# Mutating a minibinder against a bacterial DUF1993 protein

The target is a bacterial DUF1993 domain-containing protein: MLYEITILQFSKMLKNLSVLLEKGASHAETKKVEVEILLNSRLALDQFHLIKQVQIACDTAKLGVSRLTGKEAPKHEDQEKTLHELQERIQSVLSYLETFTEKDFNEAIDRRISQPRWEGKYLTGKEFAIQHAIPNFYFHITTAYSILRHNGVDIGKKNYLGDMPFKS

The starting minibinder is: MRRRRRRRVSPATRARIRRRFRKLQKKLKKVPDAGFLIDEVLWYFDAKIGPDSSDEEVEEFFRMVDEEIEEVFRLVRARRRRRRRRR

Here is the predicted structure of the unmutated complex.
Amino acid sequence: MLYEITILQFSKMLKNLSVLLEKGASHAETKKVEVEILLNSRLALDQFHLIKQVQIACDTAKLGVSRLTGKEAPKHEDQEKTLHELQERIQSVLSYLETFTEKDFNEAIDRRISQPRWEGKYLTGKEFAIQHAIPNFYFHITTAYSILRHNGVDIGKKNYLGDMPFKS
Amino acid sequence: MRRRRRRRVSPATRARIRRRFRKLQKKLKKVPDAGFLIDEVLWYFDAKIGPDSSDEEVEEFFRMVDEEIEEVFRLVRARRRRRRRRR
């Protein structure tokens, strides 16, 4: 359960995000503007801009599964300024997610997850995954999508959701 | 390998975190257009800083946040100047 809704789904959505960003670059090229203008765009003054949205989505996926399983995660410097650097971050996280199997989640459901700000309080791994990591990840992926769409990038729900595993 | 074991954030560091967020919230309350930025920062902190984070990682987080806040303040001030010129 947790493996599918985290590892597999985060991986799919990060691959989709990578494609969304490339469509953003194509849009910027067509408009003859530097892609960095797009990467530094935000929906509101009190929300993070696109670069940060991508960084947070990556961090949420990476550190979410690291906390659920106890597996050490790669470190990332938050210094990206270019599309290429953001794509490298996405690929690094995708590679990390690929190292997991279902067995890594055998103890995850009941694991006590705590953060320094929670002052000794905790969530179970199930609660943390369902109520914190997963919705937070989708918030930032959706916000990144929305920044791109708001700026006129030719993308829609199909690009966000990606391919469906239809059965015959 | 063992020397790079997980370290728990100390009680002193937890107290510093509380003070830094209290200070940040006060600072952001003075800027009307920045009211929800604190929510973005709080949830990002919880996503990024965990029980294995070092004191250095906590300080790096707040340094990054300070830079982002100054950028937001710059944007807010520029918007206010544009509104005054239209009046």
């Amino acid at each position: 359960m947790l493996y599918e809704i985290t590892i597999l789904q985060f991986s799919k959505m990060l691959k989709n995000l990578s494609v969304l960003l490339e469509k953003g670059a194509s849009h910027a090229e067509t408009k003859k503007v530097e892609v960095e203008i797009l990467l530094n765009s935000r929906l509101a003054l009190d929300q993070f801009h696109l670069i940060k949205q991508v960084q947070i989505a990556c961090d949420t996926a990476k550190l979410g599964v690291s906390r659920l399983t106890g597996k050490e995660a790669p470190k990332h410097e938050d210094q990206e300024k270019t599309l290429h650097e953001l794509q490298e971050r996405i690929q690094s996280v995708l590679s990390y997610l690929e190292t997991f199997t279902e067995k890594d989640f055998n103890e995850a459901i009941d694991r006590r997850i705590s953060q320094p700000r929670w002052e000794g309080k905790y969530l179970t791994g199930k609660e943390f995954a369902i109520q914190h990591a997963i919705p937070n990840f989708y918030f930032h992926i959706t916000t990144a999508y929305s920044i791109l769409r708001h700026n006129g990038v030719d993308i829609g729900k199909k690009n966000y959701l990606g391919d469906m595993p239809f059965k015959s | 390998m063992r020397r790079r074991r997980r370290r728990r954030v100390s009680p002193a560091t937890r107290a510093r975190i509380r003070r830094r967020f209290r200070k940040l919230q006060k600072k952001l309350k003075k800027v009307p257009d920045a009211g929800f930025l604190i929510d973005e920062v709080l949830w990002y902190f919880d996503a990024k800083i965990g029980p294995d984070s070092s004191d250095e990682e906590v300080e790096e987080f707040f340094r990054m946040v300070d830079e982002e806040i100054e950028e937001v303040f710059r944007l807010v001030r520029a918007r206010r100047r544009r509104r005054r010129r239209r009046r």

Every structure and binding effect here is computed, not measured.

## R18Q + G50Q

Does R18Q + G50Q bind tighter, looser or the same? About the same as the starting design, by prediction, so that remains the reference.

Binder Arg18, on helix 1, forms a salt bridge with target Glu119, which neutral Gln18 only grazes. In a binder loop, Gln50 rests against target Arg67, which glycine hardly reached. Binder Ile17 and Ala47 also lose contacts. Either the salt bridge matters little or the new packing offsets the losses.

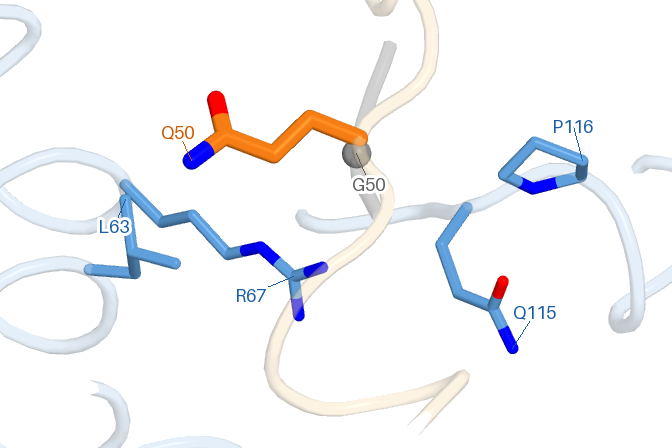
G50Q near target Arg67, Gln115 and Pro116, with the old side chain in gray, the new one in orange and target residues in blue. In every panel, a dashed line is a polar contact in that particular model; some don't hold up in repeat predictions, and the text doesn't count them.

## D46E + I49R

Can I order D46E + I49R without worrying about losing binding? No, predicted binding drops sharply.

Binder Asp46, on helix 2, pairs with target Arg117. The longer Glu46 keeps that salt bridge and adds hydrogen bonds to target Gln115, Trp118 and His132. Loop residue Ile49 packs against target Pro116, whereas Arg49 makes a backbone hydrogen bond to target Arg67. The added bonds don't explain the drop, though placing a positive charge near target arginines might.

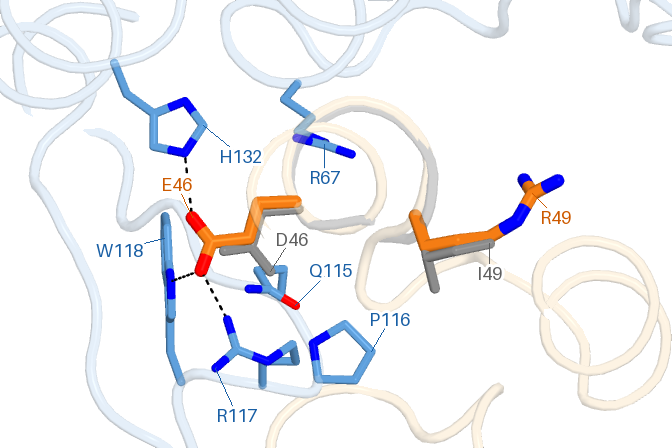
D46E and I49R among target Arg67, Gln115, Pro116, Arg117, Trp118 and His132.

## L37F + E60R

How would binding shift with L37F + E60R? It would probably strengthen, and this mutant becomes the reference.

Leu37, on binder helix 2, leans on target Asp46. The broader Phe37 also reaches target Phe48, as binder Tyr44 now does, while binder Phe36 and Lys48 lose some packing. Clustering aromatic rings plausibly buries more nonpolar surface. Binder position 60, on helix 3, has no consistent target contact with either residue, but its charge reversal could still contribute.

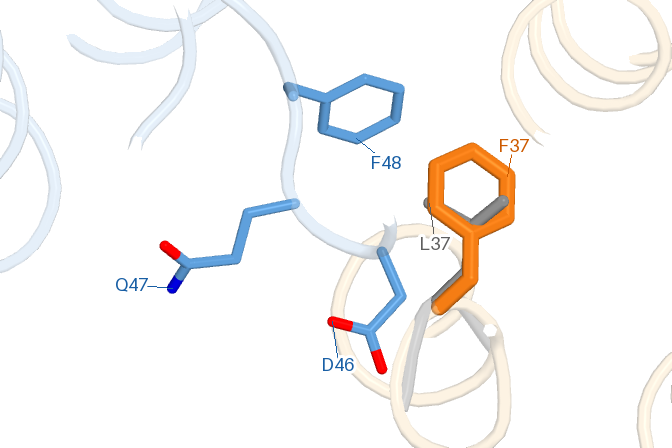
L37F beside target Asp46, Gln47 and Phe48.

## A47P + R60T

Should I expect A47P + R60T to leave binding intact, or change it? Expect a large change for the worse.

On binder helix 2, Pro47 keeps alanine's backbone hydrogen bond to target Arg67 and adds packing against target Thr60. Binder Thr60, like the arginine before it, stays clear of lasting contact. New hydrogen bonds appear elsewhere, so the contacts offer no explanation. Proline lacks a backbone NH and may strain the helix, but losing the arginine could matter too.

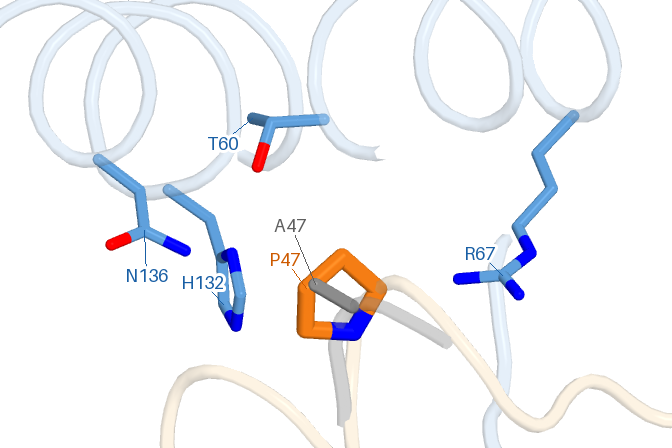
A47P near target Thr60, Arg67, His132 and Asn136.

## A47V + E71V

Does A47V + E71V damage binding? It doesn't; predicted binding improves, and both mutations join the reference.

Binder Val47 retains the backbone bond to target Arg67 and nestles against target Asp59 and Thr60. Binder Asp46 also gains a backbone hydrogen bond to target Gln115. On helix 3, position 71 only brushes target Arg42 as either glutamate or valine. A compact nonpolar group filling spare room at 47 is a reasonable explanation, although neither mutation is tested alone.

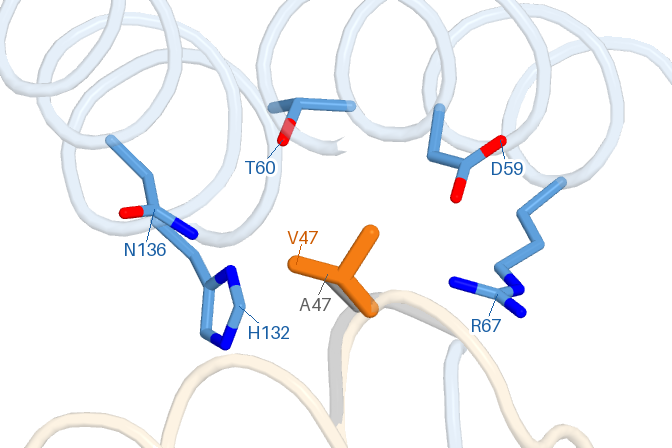
A47V among target Asp59, Thr60, Arg67, His132 and Asn136.

## R14L + P51Y

Gain, loss or no change from R14L + P51Y? No real change is predicted, and the reference stays.

On binder helix 1, Leu14 packs against target Pro116, which arginine scarcely met. In the binder loop, Tyr51 lies along target Ser114, Gln115 and Pro116, where proline made only glancing contact. Binder Asp46 loses its backbone bond to Gln115, which might cancel any benefit.

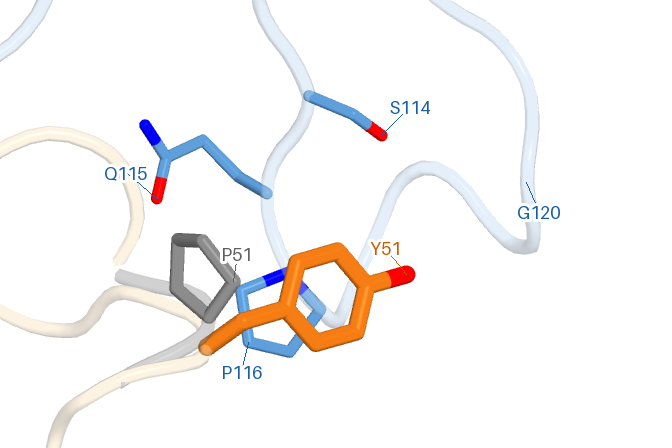
P51Y beside target Ser114, Gln115, Pro116 and Gly120.

## R18K + P51Y

Is R18K + P51Y tighter, looser or the same? The prediction is much the same, so neither mutation is kept.

Binder Lys18 preserves the positive charge and the salt bridge to target Glu119. Tyr51 again covers the target loop from Ser114 to Pro116, now with a hydrogen bond to the Gln115 backbone. Extra contact here seems to buy little.

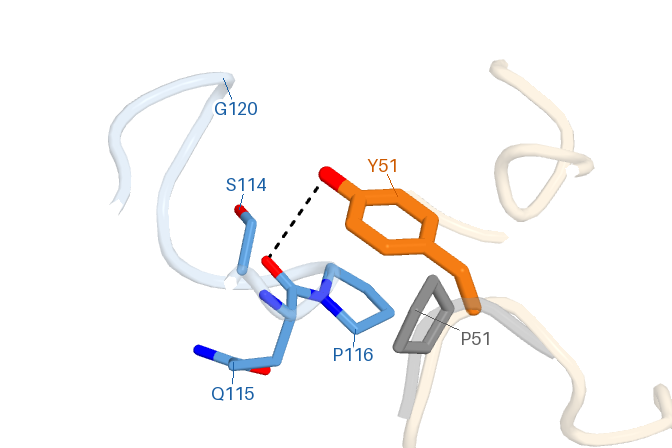
P51Y with target Ser114, Gln115, Pro116 and Gly120.

## G35A + R79K

Is G35A + R79K safe to order? Yes, binding is expected to hold steady, leaving the reference as it is.

On binder helix 2, Ala35 skims target Asp46 just as glycine does. On helix 3, Lys79 packs against target Leu45 as arginine does, presumably because both have long hydrocarbon stems. Binder Val76 loses its contact with Leu45 at no apparent cost.

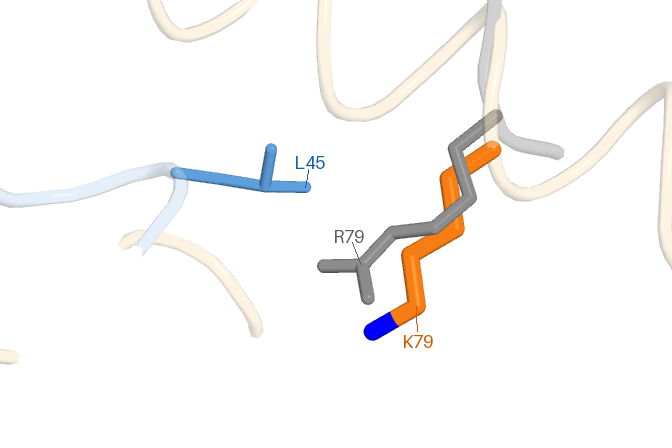
R79K next to target Leu45.

## K27R + P51Y

What would K27R + P51Y do to binding? It would probably not shift, and the reference is unchanged.

Binder position 27, on helix 1, stays positive and makes no sustained target contact before or after. Tyr51 once more settles on target Ser114, Gln115 and Pro116. With such a mild partner mutation, this suggests that the tyrosine itself is close to neutral.

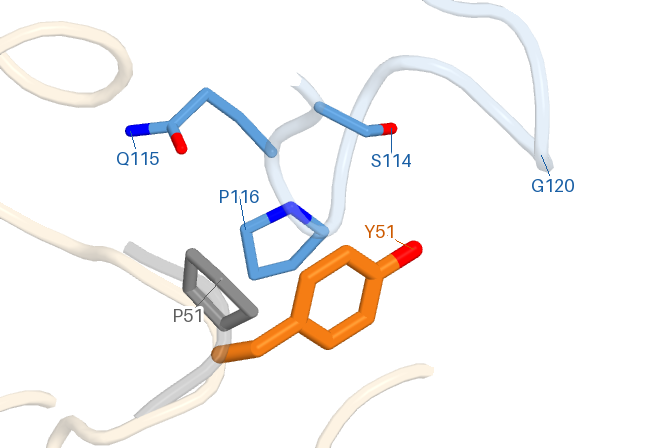
P51Y alongside target Ser114, Gln115, Pro116 and Gly120.

## E40I + D46Q

Should I expect E40I + D46Q to preserve binding or alter it? Expect it to alter binding for the worse.

On binder helix 2, Ile40 keeps glutamate's contact with target Phe48 but loses target Gln47. Neutral Gln46 retains the backbone bond to target Arg67, yet gives up the Arg117 salt bridge and the hydrogen bonds to Trp118 and Gln115, against which it now merely packs. Since the Glu46 mutant also fares poorly, the site may need both aspartate's charge and its short reach, though each mutation has a companion.

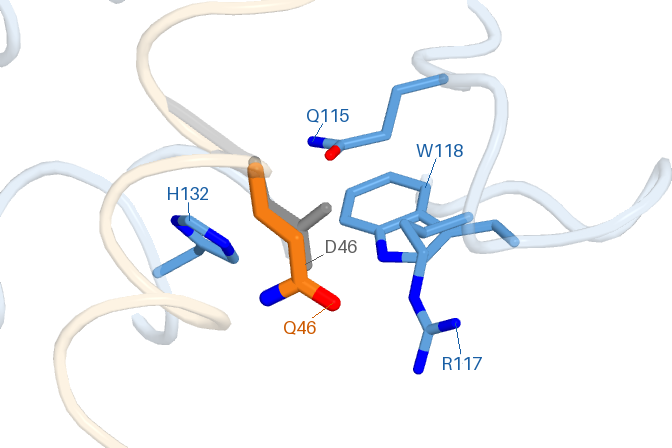
D46Q among target Gln115, Arg117, Trp118 and His132.

## F45Y + P51L

Does F45Y + P51L harm binding? It does; predicted binding suffers badly, and the mutant cannot be placed reliably on the target.

In the reference, Phe45 on binder helix 2 packs against target Arg117, while Pro51 sits lightly by target Ser114, Gln115 and Pro116. The new contacts are unknown. Position 51 accepts tyrosine, which casts some suspicion on the hydroxyl added at 45, but leucine is not cleared.

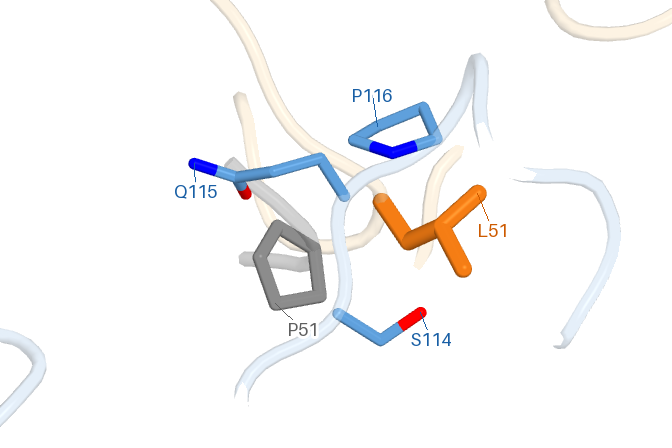
P51L near target Ser114, Gln115 and Pro116, with the mutant laid onto the reference's pose.

## L42V + P51Y

Is L42V + P51Y a gain, a loss or no change? The prediction shows essentially no change, and the reference stands.

Leu42, on binder helix 2, rests on target Arg117, which the shorter valine hardly reaches. Tyr51 makes its familiar contacts with target Ser114, Gln115 and Pro116. As those have brought no predicted gain before, the leucine contact looks dispensable.

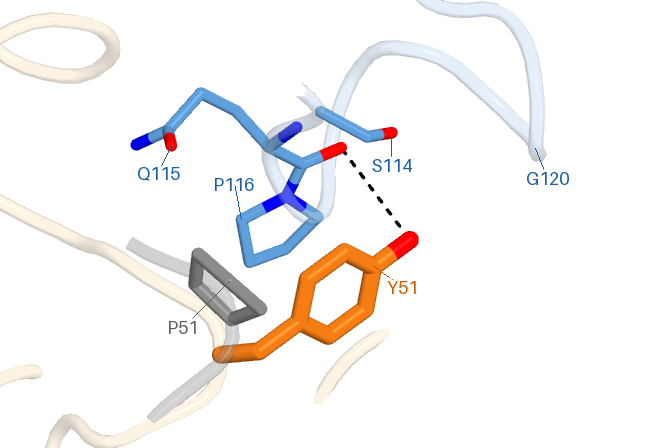
P51Y against target Ser114, Gln115, Pro116 and Gly120.

## F21Y + V47E

Tighter, looser or the same with F21Y + V47E? Much looser, according to the prediction.

On binder helix 1, Tyr21 packs against target Arg117 as phenylalanine does. Glu47 trades valine's packing on target Asp59 and Thr60 for hydrogen bonds to Thr60 and Asn136, and binder Asp46 loses its backbone bond to target Gln115. Confining a negative charge near Asp59 may cost more than the new bonds repay, although Tyr21 could share the blame.

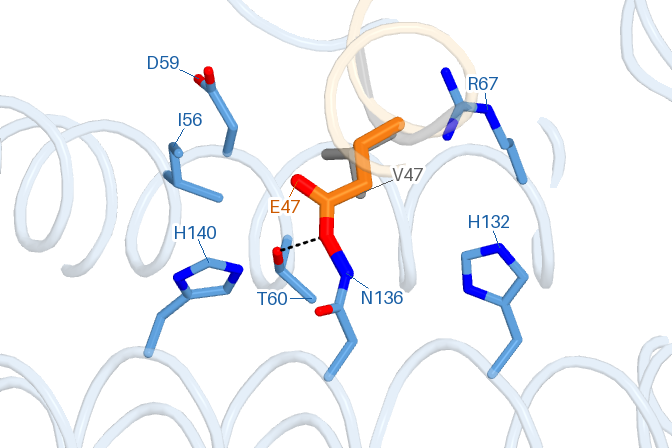
V47E among target Ile56, Asp59, Thr60, Arg67, His132, Asn136 and His140.

## F36R + E40S

Can I order F36R + E40S without fear of losing binding? Yes, predicted binding holds level, so the reference stays put.

Both positions are on binder helix 2. Position 36 hydrogen-bonds to target Asp46 through its backbone, which arginine supplies as well as phenylalanine. Ser40 keeps target Phe48 and lets go of Gln47, and binder Val76 slips off target Leu45. Ile40 also lost Gln47, so this result points toward D46Q as the cause of that earlier drop.

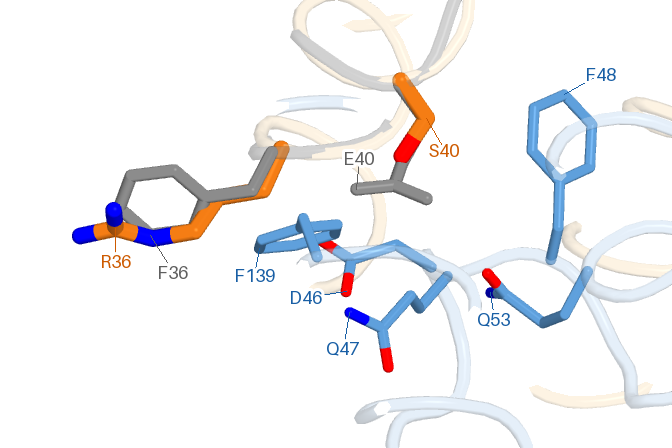
E40S and F36R near target Asp46, Gln47, Phe48, Gln53 and Phe139.

## L42I + Y44H

How would binding respond to L42I + Y44H? It would likely weaken.

Binder Ile42 largely withdraws from target Arg117, as valine did without evident harm. Tyr44, also on helix 2, spans target Phe48, Ile56 and Asp59 and hydrogen-bonds to Asp59. The shorter His44 keeps Phe48 and Ile56 but loses Asp59, and binder Asp46 drops its backbone bond to target Gln115. The missing reach at 44 is the likelier cause.

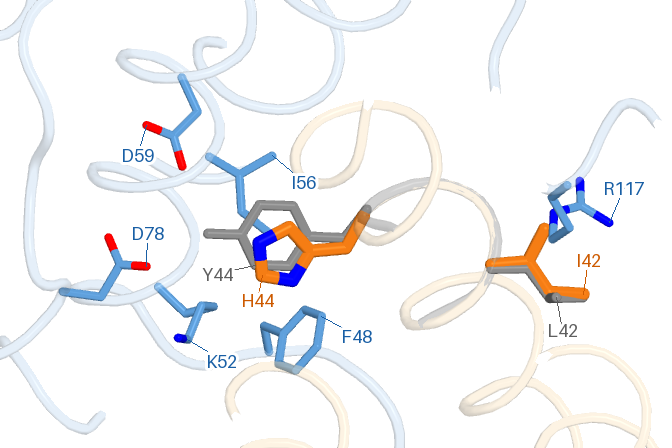
Y44H and L42I with target Phe48, Lys52, Ile56, Asp59, Asp78 and Arg117.

## F36G + W43L

Should I expect F36G + W43L to keep binding intact, or change it? Expect it to stay roughly intact, with the reference unchanged.

Binder Gly36 still makes the backbone hydrogen bond to target Asp46, which needs no side chain. Further along helix 2, Trp43 packs against target His132, while the smaller Leu43 only grazes target Asn136. Despite its size, the tryptophan appears to contribute little.

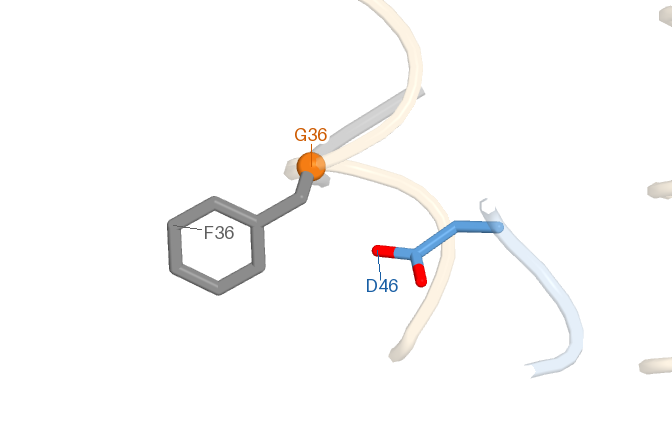
F36G beside target Asp46.

## What this target wants

The best design carries L37F + E60R + A47V + E71V. It is predicted to bind better than the start, with a confidently modelled interface.

Its sequence is: MRRRRRRRVSPATRARIRRRFRKLQKKLKKVPDAGFFIDEVLWYFDVKIGPDSSDEEVERFFRMVDEEIEVVFRLVRARRRRRRRRR

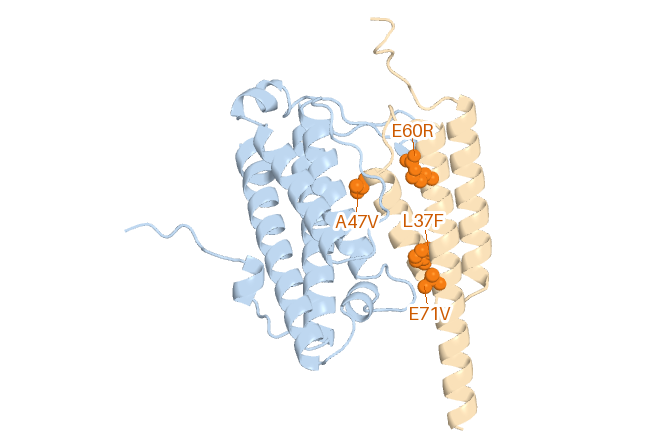
The final complex, with the target in pale blue, the binder in pale orange and side chains that differ from the start as orange spheres.

The predictions favor an interface centered on binder helix 2, with the caveat that all mutations come in pairs. They favor a short acid at 46 for target Arg117 and Trp118, and a compact nonpolar residue at 47 against target Asp59 and Thr60. Tyrosine at 44 provides both a ring for target Phe48 and Ile56 and a hydrogen bond to Asp59. Phenylalanine at 37 adds cover for Phe48, while those at 21 and 45 are best left against Arg117.

Binder Arg60 and Val71 come with predicted gains but make little direct contact. The salt bridges from binder Lys48 to target Asp59 and Asp78, and from binder Glu57 to target Lys75, are untested. Binder positions 18, 36, 40, 42 and 43 look forgiving, and tyrosine at 51 adds contact without predicted benefit.

The predictions argue against lengthening or neutralizing binder Asp46, putting proline or glutamate at 47, or shortening Tyr44, and they suggest caution with I49R and F45Y. Here, they favor side chains of suitable size and charge over extra hydrogen bonds.